The target is a bacterial 2Fe-2S ferredoxin-type domain-containing protein.

Target sequence: MPLISFKKNRTPLSVEPGANLMKALLDGGLPVASSCGGDGVCAKCKIQILEGEQNLSPANETEKFLKESKGIPAGQRISCQCEVLGDITVDTTYW

Starting binder sequence: SNMLKKIIKKIIKKIIVEIVKGFLKALGPEDKPPKPQDKPTPTEQIEHAAIRAALEIMKLIDKAL

Folding the sequences together gives this model.
Amino acid sequence: MPLISFKKNRTPLSVEPGANLMKALLDGGLPVASSCGGDGVCAKCKIQILEGEQNLSPANETEKFLKESKGIPAGQRISCQCEVLGDITVDTTYW
Amino acid sequence: SNMLKKIIKKIIKKIIVEIVKGFLKALGPEDKPPKPQDKPTPTEQIEHAAIRAALEIMKLIDKAL
Repeated sequence: MPLISFKKNRTPLSVEPGANLMKALLDGGLPVASSCGGDGVCAKCKIQILEGEQNLSPANETEKFLKESKGIPAGQRISCQCEVLGDITVDTTYW
Repeated sequence: SNMLKKIIKKIIKKIIVEIVKGFLKALGPEDKPPKPQDKPTPTEQIEHAAIRAALEIMKLIDKAL
């Protein structure tokens, strides 16, 4: 089962392969910013991927559009558009 | 050809991205750090509508070309 690990000493989350990253974090009790509720329009749910970016689903067309139009830097993914396929390590400024 | 259609799609999609980038820049950057479970501000509502429209246009381009 994929593990979502954190930069700080937090208990990793175990998720089903293909789980939505934003949903998995919220279900695990971590806050994720959003003004669109995961509809793929606000990009506030951006998350820094510290390790294991290859273990997330490839960016879909919505994520590619949002990253380019909102200037989201490399190393960040839009969590509502990501599926967790393997182990990752993530962080954000407000955790 | 199919290759030419793919090139035209890329060009049109890039133009749409640049228009949206310019529009979002004109609306101004967010002044507040992101907070969990925010309601959209009036400016963010306009921003969301523009982004939704752009995504719908991109879907139509994929079907048409």

All structures and binding outcomes described here are computed, and none has been measured.

## Variant 1: V17Q+K21S+L24G

According to the prediction, V17Q+K21S+L24G makes the binder worse at holding the target. In the binder's first helix, Val17 originally rests against target Phe65 and Glu68, Lys21 against target Ser69, and Leu24 against target Lys70. The variant cannot be placed reliably, perhaps because this helix face loses so much nonpolar surface. The starting design remains the parent sequence, which is replaced only when a variant improves on it.

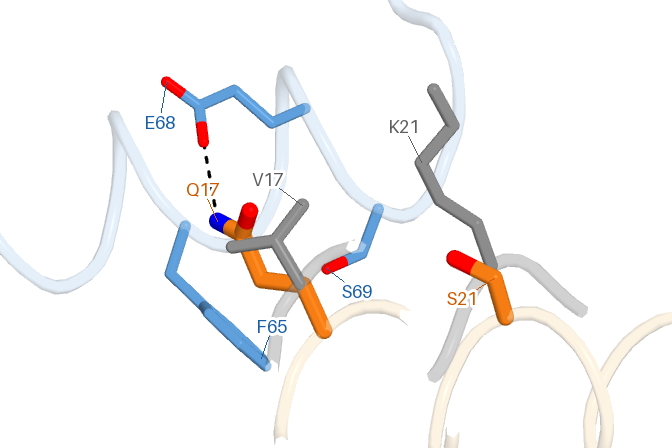
V17Q and K21S beside target Phe65, Glu68 and Ser69, with old side chains gray, new ones orange and target residues blue. Here and below, any dashes link polar atoms that lie close in one sampled model; the text counts only contacts that most of the models share.

## Variant 2: D38E

Predicted binding after D38E is about the same. Like aspartate, glutamate at this binder loop position forms a salt bridge with target Lys44 and a main-chain hydrogen bond with target Ser34. The extra methylene seems tolerated, and new loop contacts with target Ala33 and Ser34 bring no clear benefit.

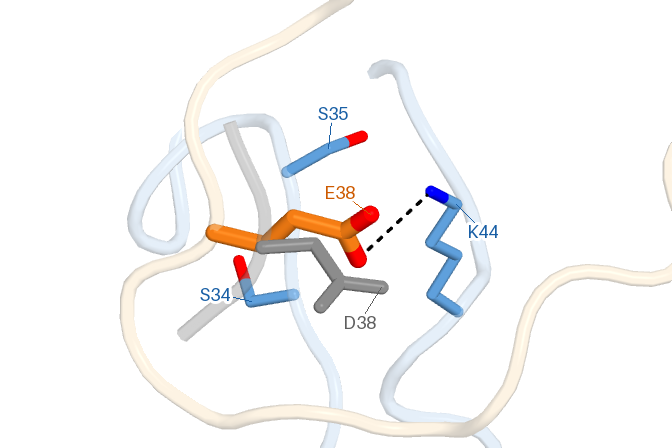
D38E beside target Ser34, Ser35 and Lys44.

## Variant 3: K21F

When K21F is introduced into the parent sequence, modelled binding is weakened. Phenylalanine lies against target Ser69 as lysine did, and binder Glu18 no longer approaches the similarly charged target Glu68. Neither observation explains the decline, although an aromatic ring may suit this polar patch less well than a flexible amine.

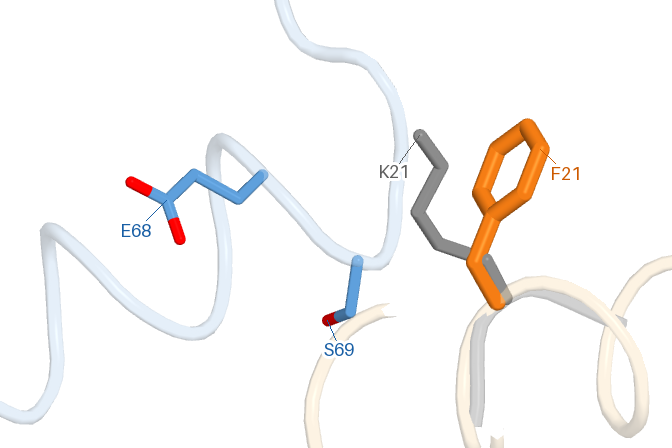
K21F beside target Glu68 and Ser69.

## Variant 4: Q37N

With Q37N in place, the binder is predicted to match the parent sequence. Gln37 in the binder loop only grazes target Val32 and Ser34, whereas asparagine hydrogen-bonds to that serine, backbone to backbone. Binder Pro34 also meets target Ala33, but these adjustments apparently count for little.

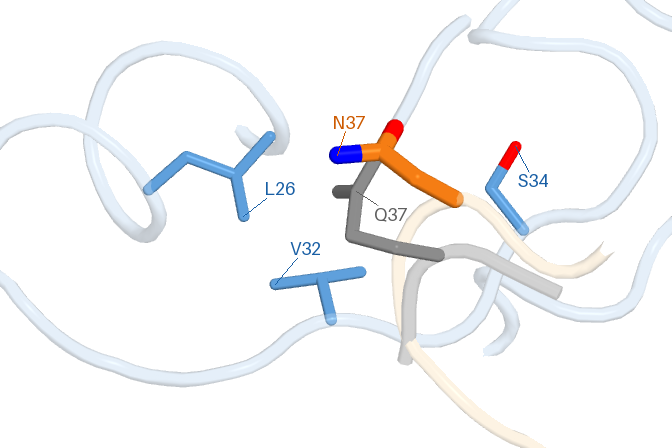
Q37N beside target Leu26, Val32 and Ser34.

## Variant 5: V17L+E30D+E44F

With V17L+E30D+E44F, the binder is expected to bind less tightly. Its pose shifts: Leu17 additionally reaches target Ser69, and loop residue Asp30 gains salt bridges with target Lys46 and Lys70. However, phenylalanine cannot keep the bridge from binder Glu44 to target Lys44, and binder Lys13 parts from target Glu61. The new pairings may not compensate for those lost.

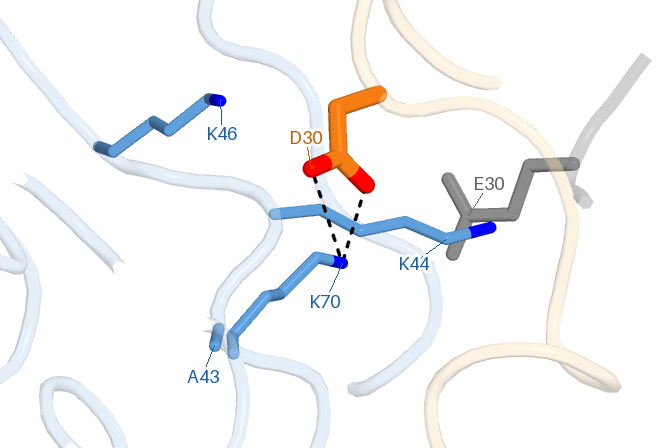
E30D beside target Ala43, Lys44, Lys46 and Lys70, with the old binder superposed on the new pose.

## Variant 6: H48E

In the case of H48E, computed binding improves. His48, in the binder's second helix, hydrogen-bonds to target Ser35 and lies against target Ser35, Cys36, Val41 and Cys42. Glutamate keeps the hydrogen bond and the last two contacts, while binder Ile51 gains contact with target Lys70. A slimmer, acidic side chain may fit better beside this target loop, which carries Lys44. This variant becomes the parent sequence.

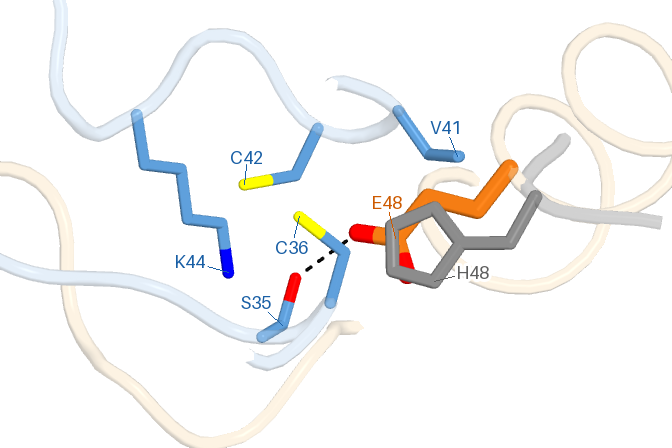
H48E beside target Ser35, Cys36, Val41, Cys42 and Lys44.

## Variant 7: E18L+Q37R+E47D

The prediction is that E18L+Q37R+E47D loosens the binder's hold. Leu18 removes an acid from near target Glu68, but Arg37 puts a positive charge beside target Lys44, where binder Gln37 made a backbone hydrogen bond. Shortening binder Glu47 to aspartate also breaks its salt bridge with target Lys70. Either of the last two changes could outweigh the first.

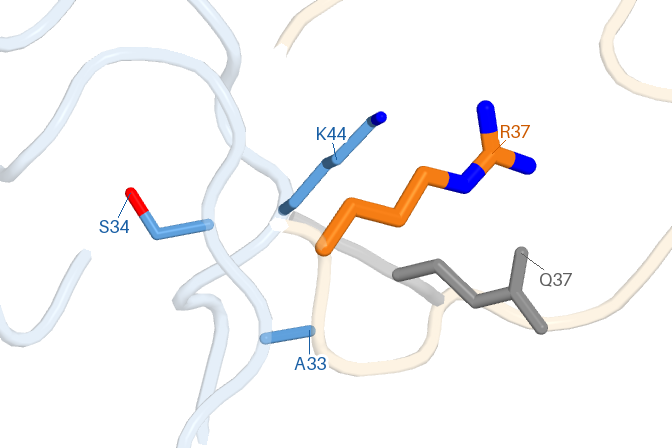
Q37R beside target Ala33, Ser34 and Lys44.

## Variant 8: K14Y+L24I+P36G

Modelled binding after K14Y+L24I+P36G is weaker. Tyrosine forfeits the salt bridge from binder Lys14 to target Glu68, while position 24 stays marginal. Glycine exchanges the packing of binder Pro36 against target Ala33, Lys44 and Tyr94 for a main-chain hydrogen bond with target Ser34. Losing the charge pair and losing the rigid proline ring are both plausible costs.

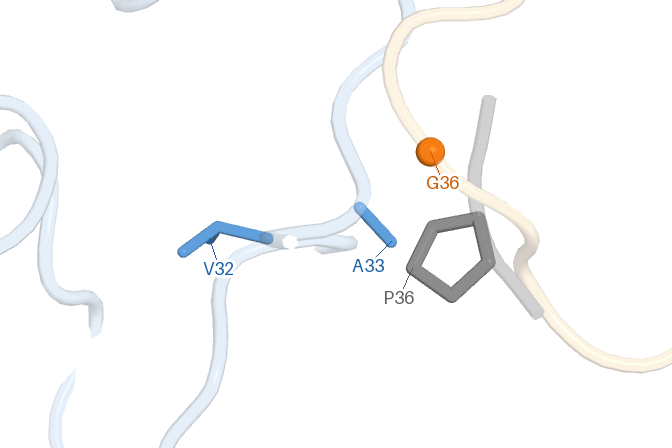
P36G beside target Val32 and Ala33, with the old binder superposed on the new pose.

## Variant 9: E18K+E48Y+L55F

When E18K+E48Y+L55F is introduced, predicted binding is greatly weakened. Binder Lys18 finds no stable partner, Tyr48 loses glutamate's hydrogen bond to target Ser35, and Phe55 contacts target Thr62 and Phe65 as leucine did. Packing against target Glu68 and Lys70 is lost elsewhere, suggesting that the added rings disturb how the helices sit, though no single substitution can be blamed.

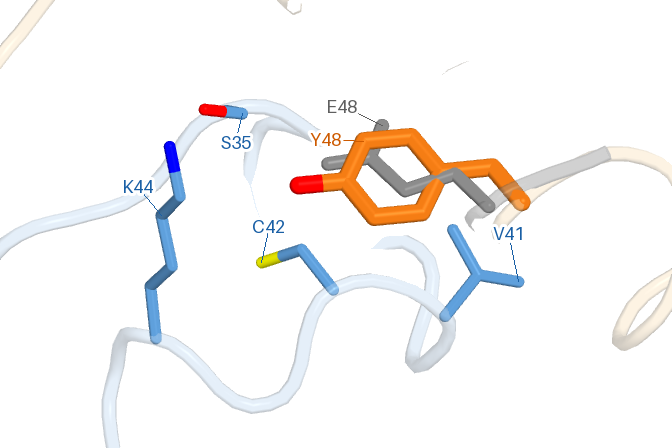
E48Y beside target Ser35, Val41, Cys42 and Lys44.

## Variant 10: P34I+E48M+R52W

With P34I+E48M+R52W in place, the modelled binder appears to match the parent sequence. Binder Ile34, like proline, only brushes the target. Met48 lies against target Ser35, Val41 and Cys42 without the hydrogen bond, and Trp52 keeps arginine's contact with target Val41 but not its salt bridge to target Asp39. Those polar interactions seem replaceable, possibly by nonpolar contact.

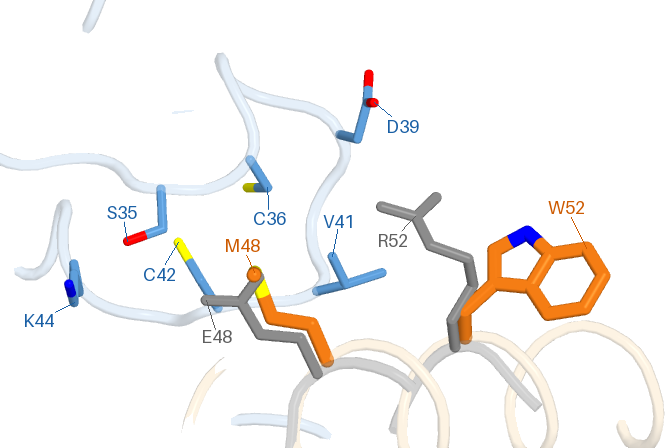
E48M and R52W beside target Ser35, Asp39, Val41 and Cys42.

## Variant 11: K21L+P36W+R52Y

With K21L+P36W+R52Y, the binder is expected to bind far less tightly. In the parent sequence, Lys21 meets target Glu68 and Ser69, Pro36 sits against target Ala33, Lys44 and Tyr94, and Arg52 pairs with target Asp39. No dependable pose emerges for the variant, so crowding by tryptophan and the loss of two positive charges remain conjectural causes.

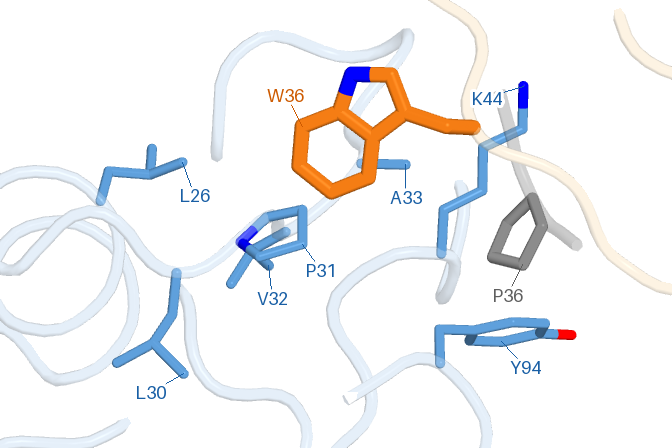
P36W beside target Pro31, Val32, Ala33, Lys44 and Tyr94, with the variant superposed on the earlier pose.

## Variant 12: V17T+P34D+Q37G

For V17T+P34D+Q37G, computed binding improves. Binder Thr17, similar in shape to valine, still contacts target Phe65 and Glu68. Where proline only skimmed target Tyr94, Asp34 lies against target Lys44 and forms a salt bridge with target Lys46. Gly37 gives up a backbone hydrogen bond, and binder Pro36 gains contact with target Val32. The new charge pair is a plausible contributor, but its effect is not isolated. All three substitutions are carried forward.

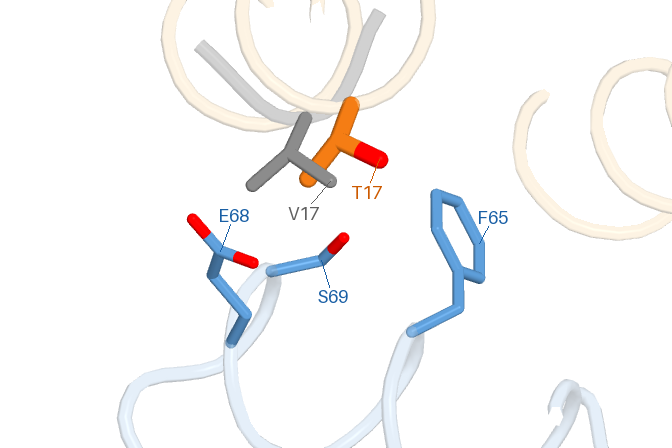
V17T beside target Phe65, Glu68 and Ser69.

## Variant 13: L55W

According to the prediction, L55W makes the binder worse at holding the target. Tryptophan retains leucine's contacts with target Thr62 and Phe65 and adds a hydrogen bond to the backbone of target Gly40. Yet binder Lys14, Leu24 and Ile51 lose their respective interactions with target Glu68, Ser69 and Leu66. The bulky indole may unsettle the fit along the target helix.

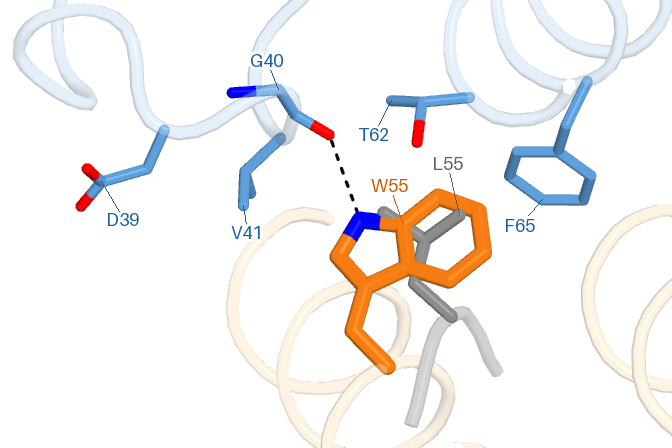
L55W beside target Gly40, Val41, Thr62 and Phe65.

## Variant 14: E18Y+E44K+E48R

Predicted binding after E18Y+E44K+E48R is much weaker. Binder Tyr18 makes no lasting contact, and reversing the charge of binder Glu44 abolishes its salt bridge with target Lys44. Binder Arg48 still hydrogen-bonds to target Ser35, but binder Lys14 loses its bridge to target Glu68. Replacing two acids with bases near a target lysine probably creates repulsion.

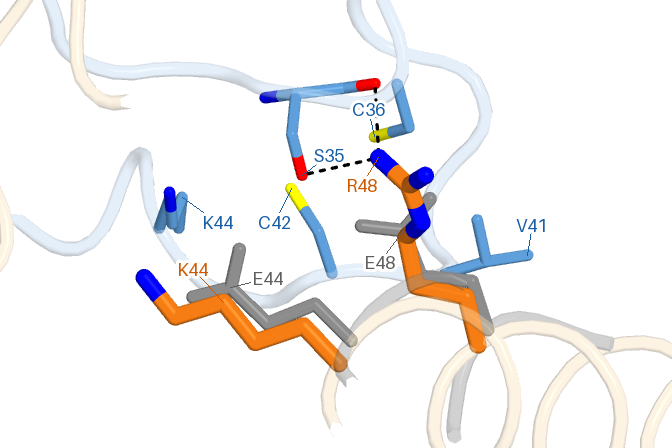
E48R and E44K beside target Ser35, Val41, Cys42 and Lys44.

## Variant 15: D31K+I51L+I57L

When D31K+I51L+I57L is introduced, modelled binding is improved. Binder positions 31 and 57 have no persistent target contact before or after. In the second helix, Leu51 keeps isoleucine's contacts with target Val41, Phe65 and Leu66 but leaves target Lys70, and target Val41 now meets binder Leu55 instead of Glu48. Leucine's branching may fit this hydrophobic patch better, though the other substitutions could act indirectly. This variant becomes the parent sequence.

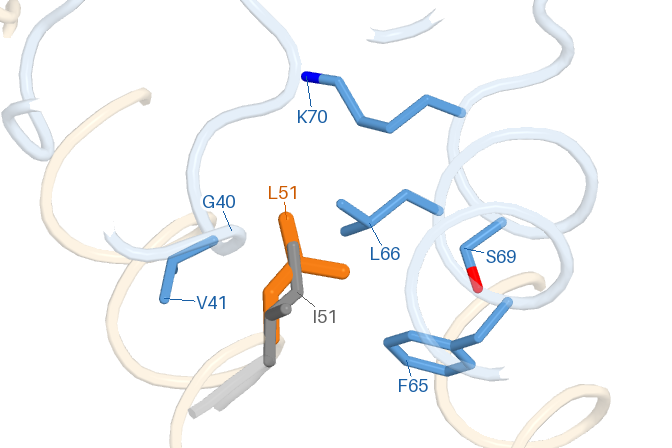
I51L beside target Val41, Phe65, Leu66 and Lys70.

## Variant 16: T17H

With T17H in place, the binder is predicted to fall far short of the parent sequence. Histidine keeps threonine's contact with target Phe65 but not with target Glu68, which also loses its salt bridge to binder Lys14. The ring is probably too large for this position on the first helix.

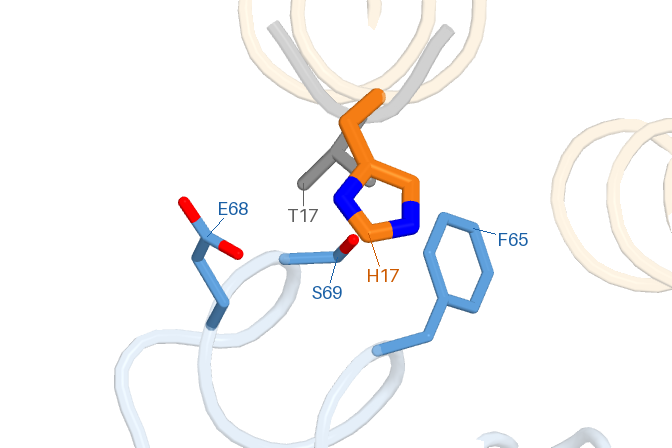
T17H beside target Phe65, Glu68 and Ser69.

## Variant 17: I61V

With I61V, the binder is expected to bind about as tightly. Neither side chain makes sustained contact with the target from this position late in the second helix, which may explain why losing one carbon matters little.

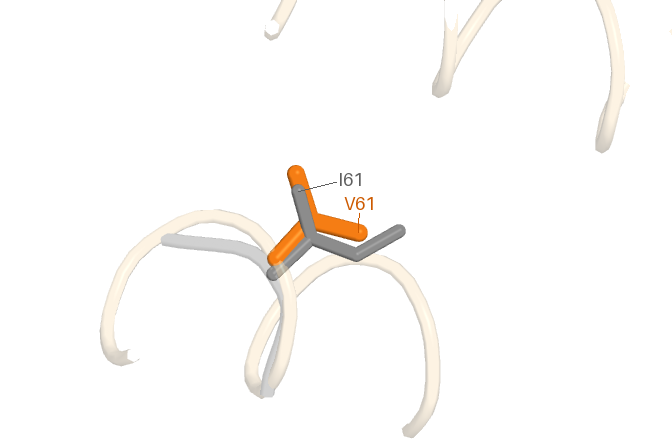
I61V, with no target residue near enough to be drawn.

## Variant 18: F23L+T41S+A54G

In the case of F23L+T41S+A54G, computed binding suffers. Binder positions 23 and 41 stay off the interface, while glycine removes the Ala54 methyl group that rests on target Phe65. Binder Arg52 also loses its salt bridge with target Asp39. Reduced packing and glycine's poor helix propensity are possible causes, as is an effect of F23L on the binder's own fold.

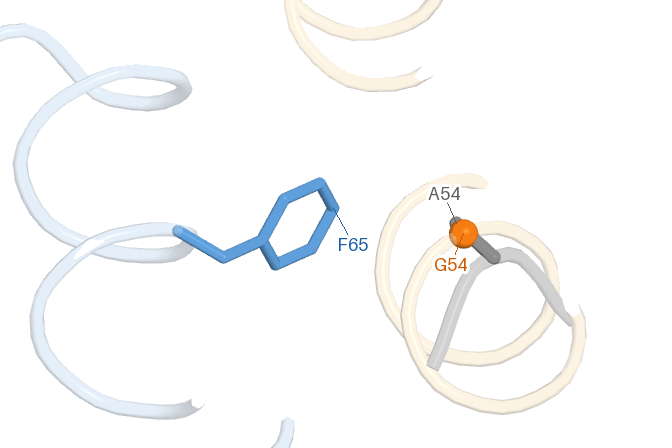
A54G beside target Phe65.

## Variant 19: K13D+K21D+R52K

According to the prediction, K13D+K21D+R52K makes the binder far worse at holding the target. In the parent sequence, Lys13, Lys21 and Arg52 form salt bridges with target Glu61, Glu68 and Asp39, respectively. The variant has no reliable placement, but two aspartates facing glutamates on the target helix would plausibly be repelled. The parent sequence is retained.

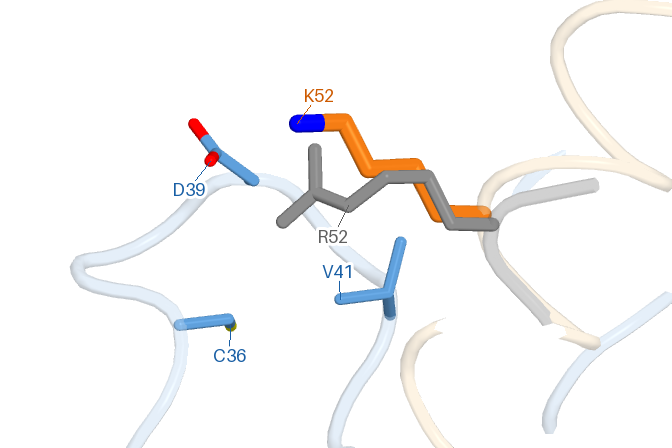
R52K beside target Cys36, Asp39 and Val41.

## Final design

The best design overall is variant 15, which carries V17T+D31K+P34D+Q37G+H48E+I51L+I57L and is predicted to bind far better than the start, with a confidently modelled interface.

Final binder sequence: SNMLKKIIKKIIKKIITEIVKGFLKALGPEKKPDKPGDKPTPTEQIEEAALRAALELMKLIDKAL

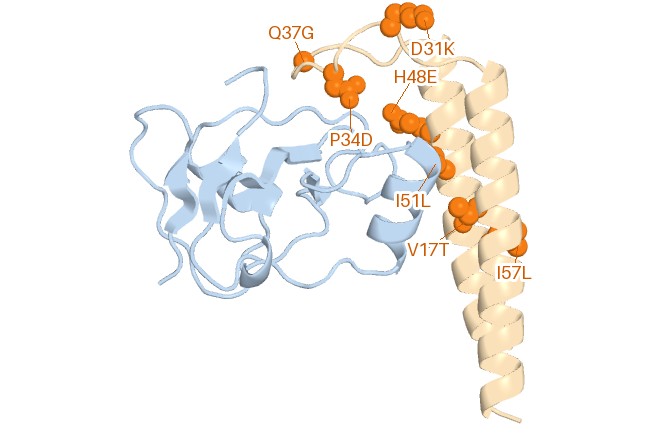
The final complex, with the target pale blue, the binder pale orange and side chains that differ from the start as orange spheres.

## What the predictions favor

The predictions favor compact side chains over the hydrophobic patch formed by target Val41, Phe65 and Leu66. Binder Thr17, Val20, Leu51, Ala54, Leu55 and Met58 cover this surface. Position 17 does best with a small branched residue, and positions 51 and 55 are both leucine in the best design.

Around that patch, complementary charge is favored. Binder Lys13, Lys14 and Lys21 face target Glu61 and Glu68, while binder Asp34, Glu44 and Glu47 pair with target Lys46, Lys44 and Lys70. Binder Pro36 fits against target residues 31 to 33 and Tyr94. Glutamate at binder position 48, hydrogen-bonded to target Ser35, is the only gain traced to a single substitution, although methionine there is tolerated alongside P34I+R52W.

The clearest things to avoid are rings at binder positions 17, 21 and 55, each of which weakens predicted binding on its own. Combined substitutions also argue, less directly, against reversing paired charges, placing bases near target Lys44, replacing binder Pro36 and trimming binder Ala54 to glycine. An added hydrogen bond or salt bridge is not enough in itself to improve the prediction, particularly when it costs existing contacts.